# Mutating a nanobody against a MEDS domain-containing protein

The target, a MEDS domain-containing protein (possibly one domain of it): MNSTAEPIPFGRSMLREHRHVCAFFSSAVEEYDALLPFICDGINCGQRAYHVLPSQHREDHLNWLRNAGVDVEKTMKSRQLEVALPEDTYLKTGRFDKDAMLVLIRDALKAGAGLGFPLTRMIAHAEMAVDDWKSGIEWAEYEMRLNSVLPNYDDPVICTFDVNLLTAPHAVDILRTHPMVIIGGVLIENSFFTSPQDFIREVRSRTGPSQSYRA

The starting binder, a 122-residue nanobody: QVQLVESGGGLVQPGGSLRLSCAASGFTLEIERAGWYRQAPGKQRELVARFTVTGSTRYADSVKGRFTISGDNAKNTVYLQMNSLKPEDTAVYYCNARVDSDDPSVDPQEYWGQGTQVTVSS

Backbone model:
Amino acid sequence: MNSTAEPIPFGRSMLREHRHVCAFFSSAVEEYDALLPFICDGINCGQRAYHVLPSQHREDHLNWLRNAGVDVEKTMKSRQLEVALPEDTYLKTGRFDKDAMLVLIRDALKAGAGLGFPLTRMIAHAEMAVDDWKSGIEWAEYEMRLNSVLPNYDDPVICTFDVNLLTAPHAVDILRTHPMVIIGGVLIENSFFTSPQDFIREVRSRTGPSQSYRA
Amino acid sequence: QVQLVESGGGLVQPGGSLRLSCAASGFTLEIERAGWYRQAPGKQRELVARFTVTGSTRYADSVKGRFTISGDNAKNTVYLQMNSLKPEDTAVYYCNARVDSDDPSVDPQEYWGQGTQVTVSS
């Protein structure tokens, strides 16, 4: 099925050309208040919902969807809704596997089209990458590769971050690697987005003693 | 060797039609996105139309409703049907393809044709 890519509403904003989004939330209530309208709109117009989140959050996630009026049993049976567990894929070894995550994203988007859905709306919790984040370099390489792949697709990818698990430097780096941002439930085009090549060069230079403010 | 070869350009009067073709050869990787860009003298190259492997299409606002992109997998060819042509459509039109690999360590590759001239004048 061929479809024309239209801007996607998000609250009072639109996802247009750039559809790789970082979203910052401080609570489940904040997260679902912002995301449920977007999720429900996609399902109600015949699009696919693909969600990646840790297994301990799976049942609560499904309950949020049920309470918003999603027929979870029907949509999972038809594969319109799919919830993937990182433990079965890119966290199989207990560590973030950037190559496995890239494969997961590409495969999920292509599978949606193969099933006949005109668009997949992907939402992924990124909290599982926090421990591997401390090195910085593998995260930067992952984001560089993802930003080079996603322009081949019109499918939106929202990476969510629990701000309670971030330091301020992490939040700034997340902002600098995503062309779109959600803060306070508001989607905007992110002017702080940095070319992936410049960003990875900067991250690589951080290993010297002259890279920090005086302690 | 990877090649994209455009054809079908030419001179046409306003209101006329042209069909551009882009024949792709030598690709060993899956084409994930294919389309057409154009560049008028003194202007930057701009997207005209493209489609993705998932079947999604996008058109520049200036051509919506007048241009149609399509593909023929059997011929490994991408087409641009251009109807209701206007003088402002005058440009060199370039075919573009992006390929990607199942191997996540291989970066996506982007290829361009050499271009075909479209001139719309009375």

The target site is mostly helical. One stretch presents D99, L102, V103, R106, L109, K110 and A113, and another M144, R145, S148, V149, P151 and N152. Loops add A5, Y153, D154 and D155. The nanobody meets this surface with its three binding loops, CDR1, CDR2 and CDR3. Numbering runs sequentially along each chain and follows no antibody scheme.

Every structure and outcome here is computed, and none has been checked by experiment. Mutations are always in the binder, and each candidate is compared with the baseline, the best design so far.

## E30M and G55N

What happens with E30M in CDR1 and G55N in CDR2?

Result: Computed binding goes down. Binder E30 forms a salt bridge with target K110, whereas neutral methionine finds no steady partner. G55 makes a backbone hydrogen bond with target S3, while asparagine only grazes target A113. Either loss could matter, and the starting design remains the baseline.

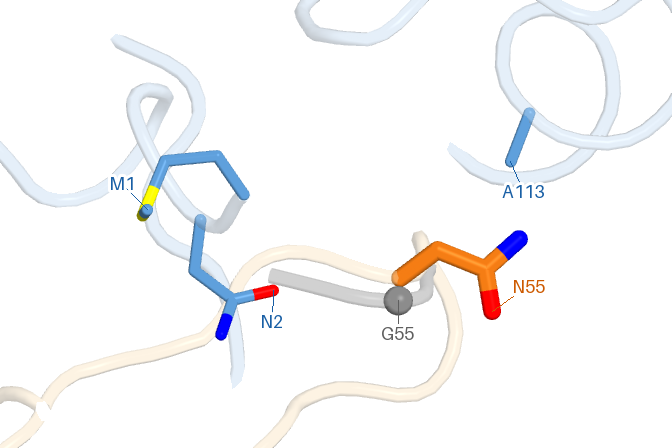
G55N beside target M1, N2 and A113, with the old side chain gray, the new one orange and target residues blue. Here and below, any dashes link polar atoms that lie close in one sampled model; the text follows the consensus of the predictions, so the two can differ.

## V53Q

How does V53Q in CDR2 fare?

Result: Predicted affinity falls, so the baseline stays. Valine rests against target K110 and Y153, but the longer, polar glutamine only brushes K110. The lost packing is the likely cost.

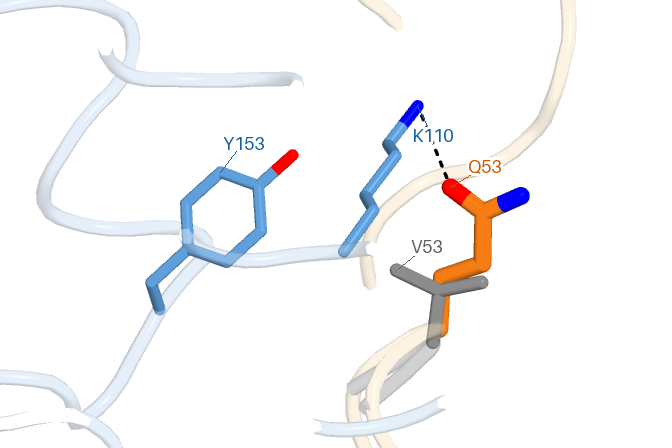
V53Q with target K110 and Y153.

## R33S and G55V

What about R33S in CDR1 with G55V in CDR2?

Result: The candidate scores far below the baseline and is dropped. No reliable pose emerges. Serine may be too short to copy R33, which hydrogen-bonds to the backbone of target P151 and lies against N152. Valine also restricts a backbone that glycine left flexible, so the cause is uncertain.

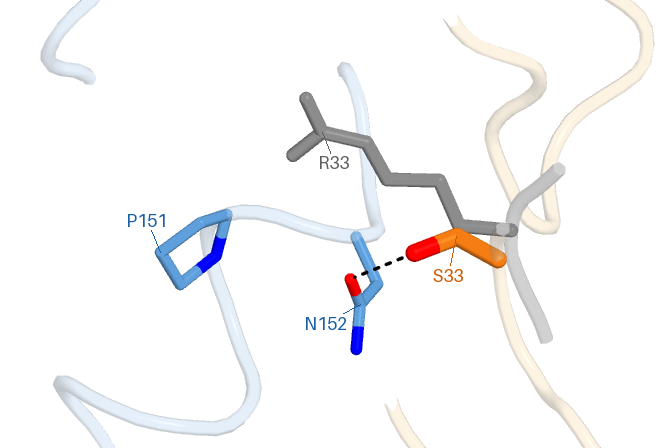
R33S with target P151 and N152.

## R33K and V53A

What do R33K in CDR1 and V53A in CDR2 do together?

Result: Predicted binding is improved, and this becomes the baseline. Lysine preserves arginine's contacts with target P151 and N152. Alanine gives up target K110, keeps Y153, and settles against N152 with a backbone-to-backbone hydrogen bond. A smaller side chain may let the loop approach more closely, though neither mutation is tested alone. The gain comes despite binder E30 losing its salt bridge to target K110, and E32 its links to target R106 and Y153.

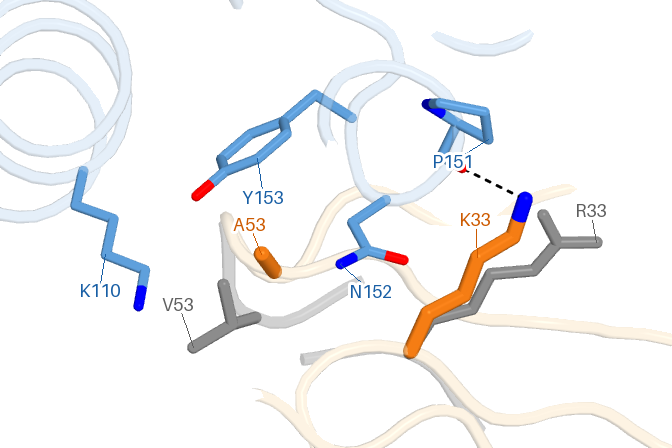
V53A and R33K with target K110, P151, N152 and Y153.

## K33S and R58W

Where do K33S in CDR1 and R58W in CDR2 lead?

Result: Computed binding drops steeply, and the baseline holds. The binder has no dependable pose. Serine again shortens the side chain that reaches target P151, while tryptophan removes the charge of R58, which here pairs with target E17 and lies against A5. Either could be responsible.

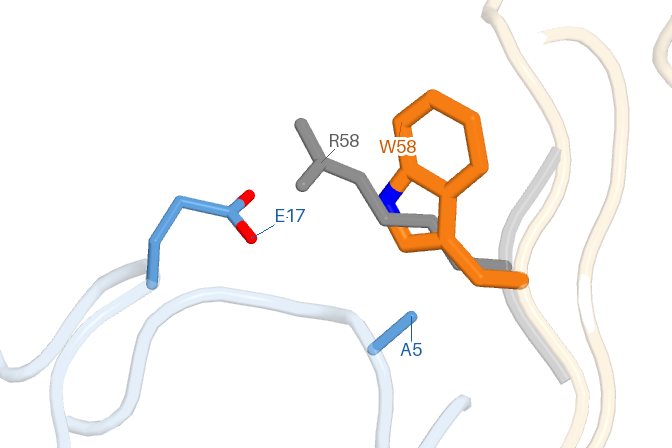
R58W, laid onto the earlier design's pose, with target A5 and E17.

## E32I

What follows from E32I in CDR1?

Result: This mutation is predicted to weaken binding greatly and is discarded. Glutamate forms a salt bridge with target K110 and lies against N152; with isoleucine, the model cannot place the binder with confidence. A branched hydrocarbon probably suits this charged, polar patch poorly.

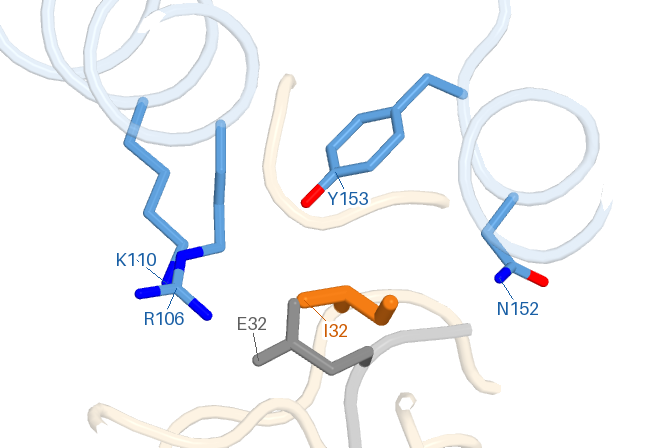
E32I with target R106, K110, N152 and Y153.

## V99T and D107E

How does CDR3 respond to V99T and D107E?

Result: Predicted affinity rises, and both mutations join the baseline. Binder V99 has no steady target contact, whereas T99 hydrogen-bonds through its backbone to target N152. D107 only skims target R145 and S148, and E107 likewise skims M144 and R145. The new hydrogen bond may help, but the credit belongs to the pair.

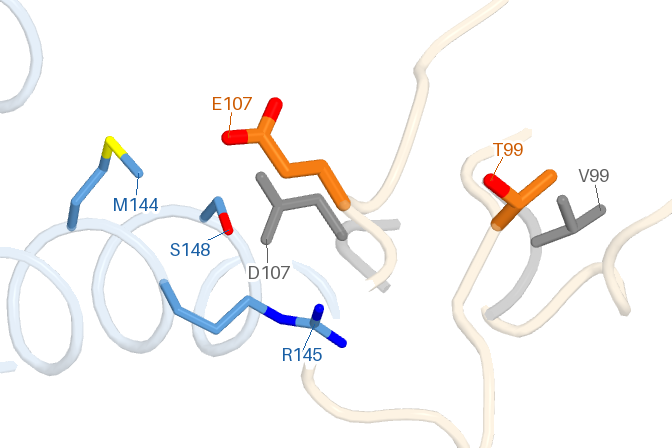
D107E and V99T with target M144, R145 and S148.

## A53V and S105G

What comes of A53V in CDR2 with S105G in CDR3?

Result: Predicted binding is sharply reduced, so neither is kept. No convincing pose is found. Valine may disturb alanine's close fit against target N152 and Y153, yet the starting design accommodates it. Replacing S105, which only grazes target R145, with glycine may also loosen CDR3.

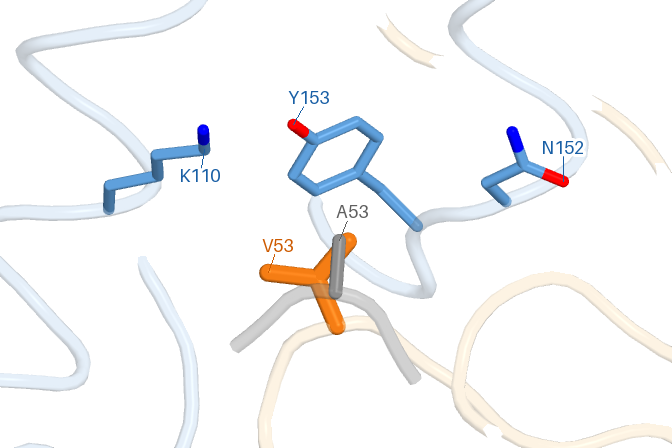
A53V with target K110, N152 and Y153.

## S56G and D100F

How do S56G in CDR2 and D100F in CDR3 compare?

Result: The pair scores far below the baseline and is set aside. The pose becomes unreliable. Glycine lacks the hydroxyl with which S56 can hydrogen-bond to target D154. Phenylalanine puts a bulky ring where D100 forms salt bridges with target R106 and R145. Their effects cannot be separated.

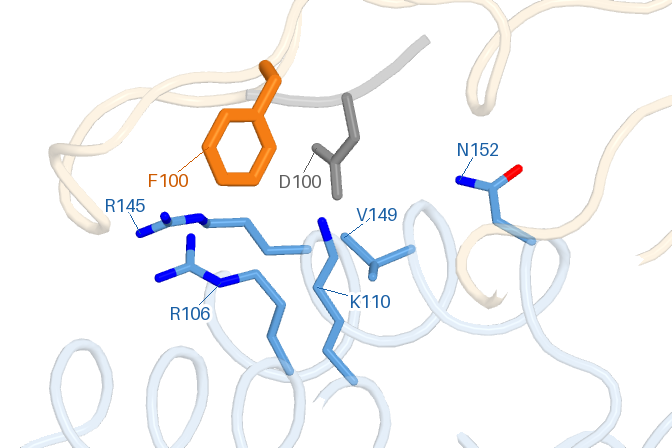
D100F with target R106, K110, R145, V149 and N152.

## S101R and E110Q

What is the effect of S101R and E110Q in CDR3?

Result: Computed binding goes down a long way, and the baseline stands. The model settles on no trustworthy pose. The backbone of S101 hydrogen-bonds to target R106, so arginine here might bring like charges together. Binder E110 has no steady target contact, but neutralizing it could matter indirectly.

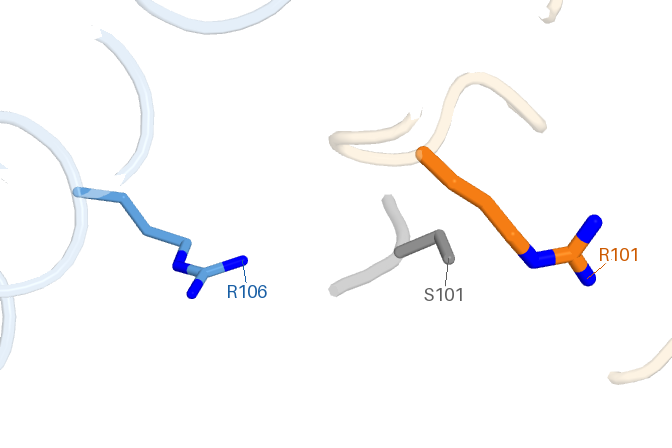
S101R with target R106.

## R98Q

What does R98Q do in CDR3?

Result: Predicted affinity falls heavily, and arginine stays. R98 hydrogen-bonds to target N152 and the backbone of S148, and rests on P151. Glutamine barely reaches N152. Binder A53 also loses its packing on N152 and T99 its hydrogen bond there, although T52 moves against it. Arginine's reach and hydrogen-bond donors seem to organize this region.

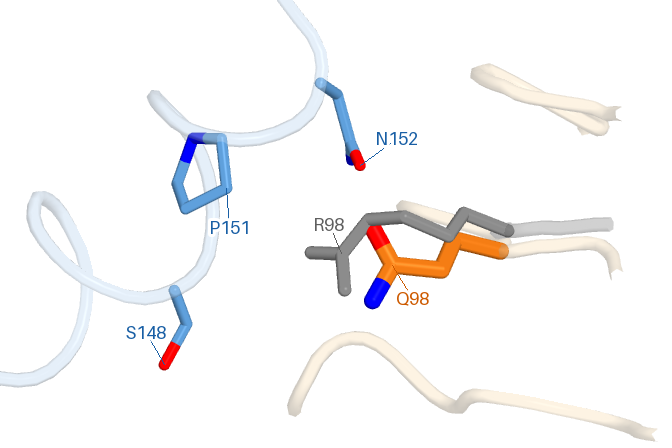
R98Q with target S148, P151 and N152.

## S56I and D102E

What if S56I in CDR2 accompanies D102E in CDR3?

Result: Predicted binding is greatly reduced, and the pair is dropped. Isoleucine trades the hydrogen bond to target D154 for packing on A113 and P118. Binder D102 grazes target R106, while E102 lies against R145. The pose shifts, breaking binder E32's salt bridge to target K110 and K33's hydrogen bond to P151. The new packing apparently cannot compensate.

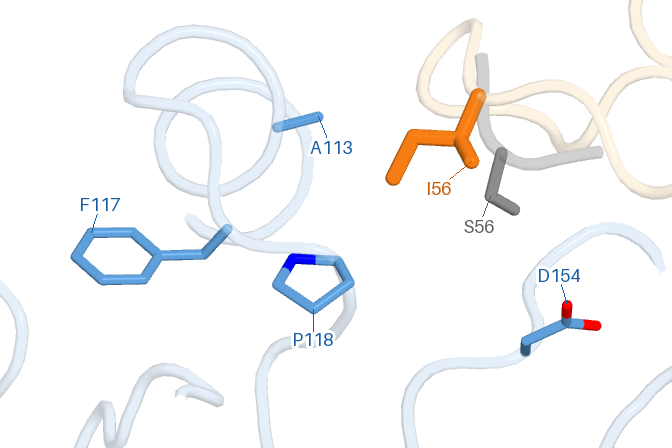
S56I with target A113, F117, P118 and D154.

## R50A and P104V

How do R50A in CDR2 and P104V in CDR3 turn out?

Result: The candidate scores below the baseline, which stays. Alanine loses R50's salt bridge to target D154, and binder S56 lets go of D154 too, although R58 takes up a salt bridge there. Valine extends proline's packing from target D99 to L102 and V103, but loses the backbone hydrogen bond to R145. The polar losses may outweigh the added hydrophobic contact.

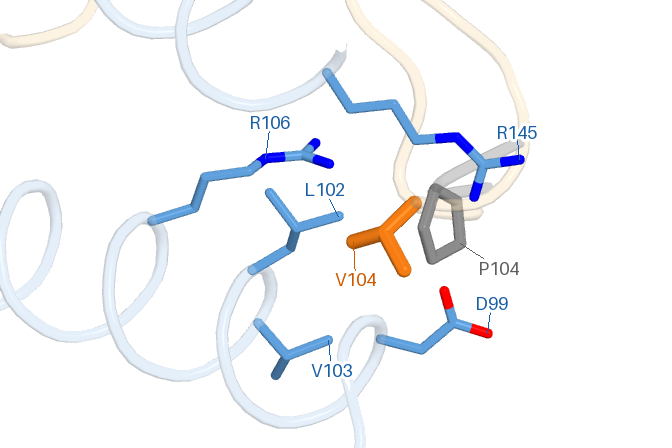
P104V with target D99, L102, V103, R106 and R145.

## D100G

What does D100G bring to CDR3?

Result: Computed binding goes up, and G100 enters the baseline. Aspartate's salt bridges with target R106 and R145 disappear, and glycine only grazes N152. Meanwhile, binder E107 gains a salt bridge with target R145 and E32 a hydrogen bond to N152, while binder V106 loses its backbone bond to R145. Glycine may give the loop room to rearrange, which would also fit the poor showing of the candidate carrying bulky F100.

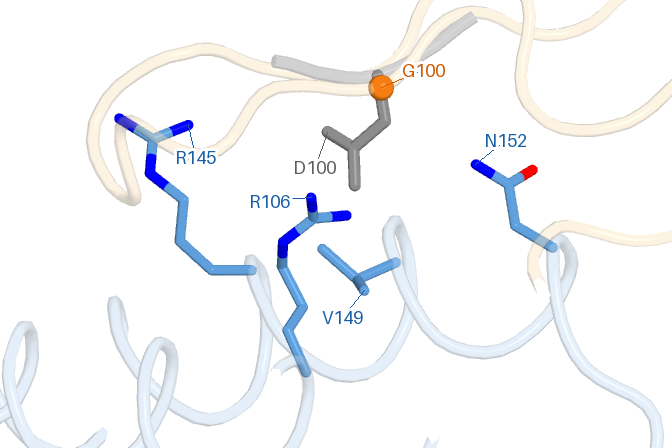
D100G with target R106, R145, V149 and N152.

## A53K and T54I

What happens when CDR2 takes A53K and T54I?

Result: The pair is predicted to weaken binding severely and is not kept. Lysine abandons alanine's fit against target N152 and Y153 and sits near the like-charged R106. T54 rests on target A113 and Y153, and isoleucine on L109, K110 and Y153. The pose shifts, costing binder E32 its salt bridge to target K110 and K33 its bond to P151. Crowding and repulsion are plausible causes.

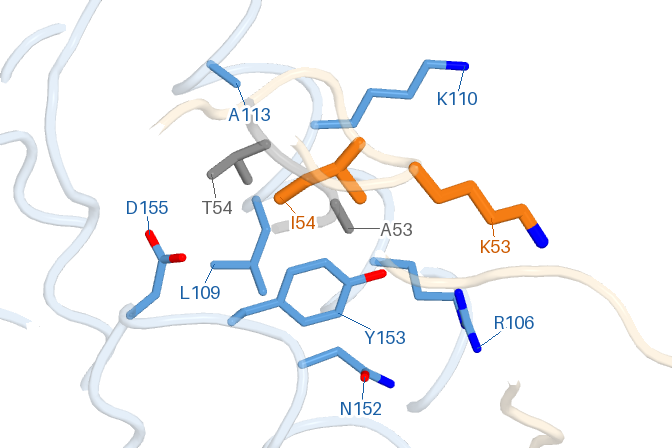
T54I and A53K with target R106, L109, K110, A113, N152, Y153 and D155.

## K33M and A53L

How about K33M in CDR1 with A53L in CDR2?

Result: Predicted affinity falls a long way, leaving the baseline in place. Methionine resembles lysine in length but has no amine to donate to target P151's backbone, and only brushes P151 and N152. Leucine loses alanine's contacts with target N152 and Y153 and merely grazes K110. Both mutations give up a hydrogen bond, so either may contribute.

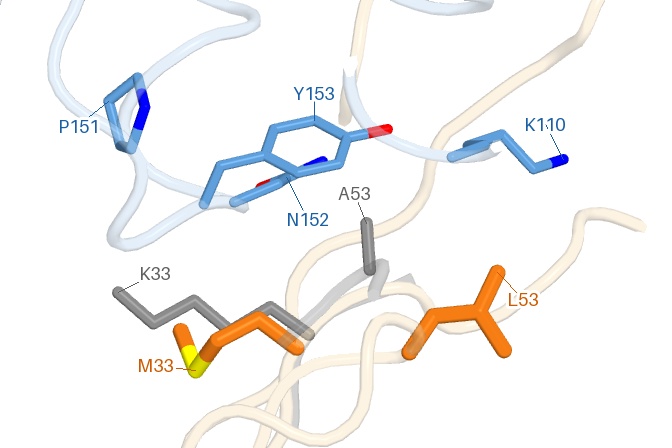
A53L and K33M with target K110, P151, N152 and Y153.

## S56T and R98Y

What do S56T in CDR2 and R98Y in CDR3 produce?

Result: The candidate scores far below the baseline and is discarded. Despite its hydroxyl, threonine loses serine's bond to target D154 and only skims A113 and P118. Tyrosine loses arginine's hydrogen bonds to target S148 and N152, lightly touching P151 and N152. The pose shifts. Given the R98Q outcome, losing arginine is probably part of the cause.

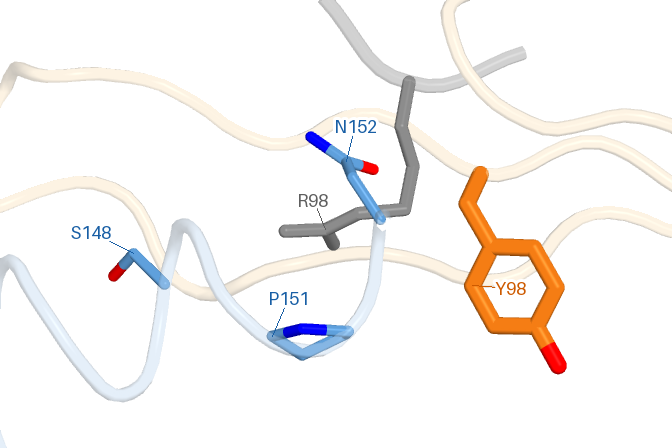
R98Y with target S148, P151 and N152.

## What this target wants

The best design overall carries R33K, V53A, V99T, D100G and D107E. It has a confidently modelled interface, and its predicted binding is far above that of the start.

Its sequence: QVQLVESGGGLVQPGGSLRLSCAASGFTLEIEKAGWYRQAPGKQRELVARFTATGSTRYADSVKGRFTISGDNAKNTVYLQMNSLKPEDTAVYYCNARTGSDDPSVEPQEYWGQGTQVTVSS

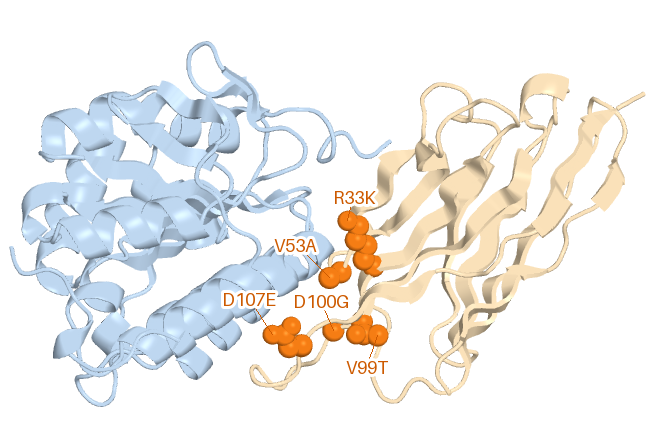
The whole final complex, with the target pale blue, the binder pale orange and side chains that differ from the start as orange spheres.

The predictions favor close hydrogen bonding around target S148, P151 and N152. Binder R98 and K33 supply long, positive side chains that reach the target backbone, while A53 and T99 bond to N152 through their own backbones. The evidence is direct for R98; the preferences for lysine at 33, alanine at 53 and threonine at 99 come from paired mutations.

Around that center, the predictions favor complementary charge. Binder E32 pairs with target R106 and K110, D102 with R106, and E107 with R145, while R50 and the small, polar S56 hold target D154. Compact side chains supply the packing: binder T54 on target A113 and Y153, P104 on D99, L102 and V103, and P108 on S148 and V149. At binder position 100, glycine is favored even at the cost of salt bridges.

The predictions argue against a hydrophobic replacement for binder E32, against replacing R98, and against long side chains at 53. Less certainly, they discourage removing the charge at 33 or 50, changing S56, adding bulk at 100, and placing positive charge near target R106.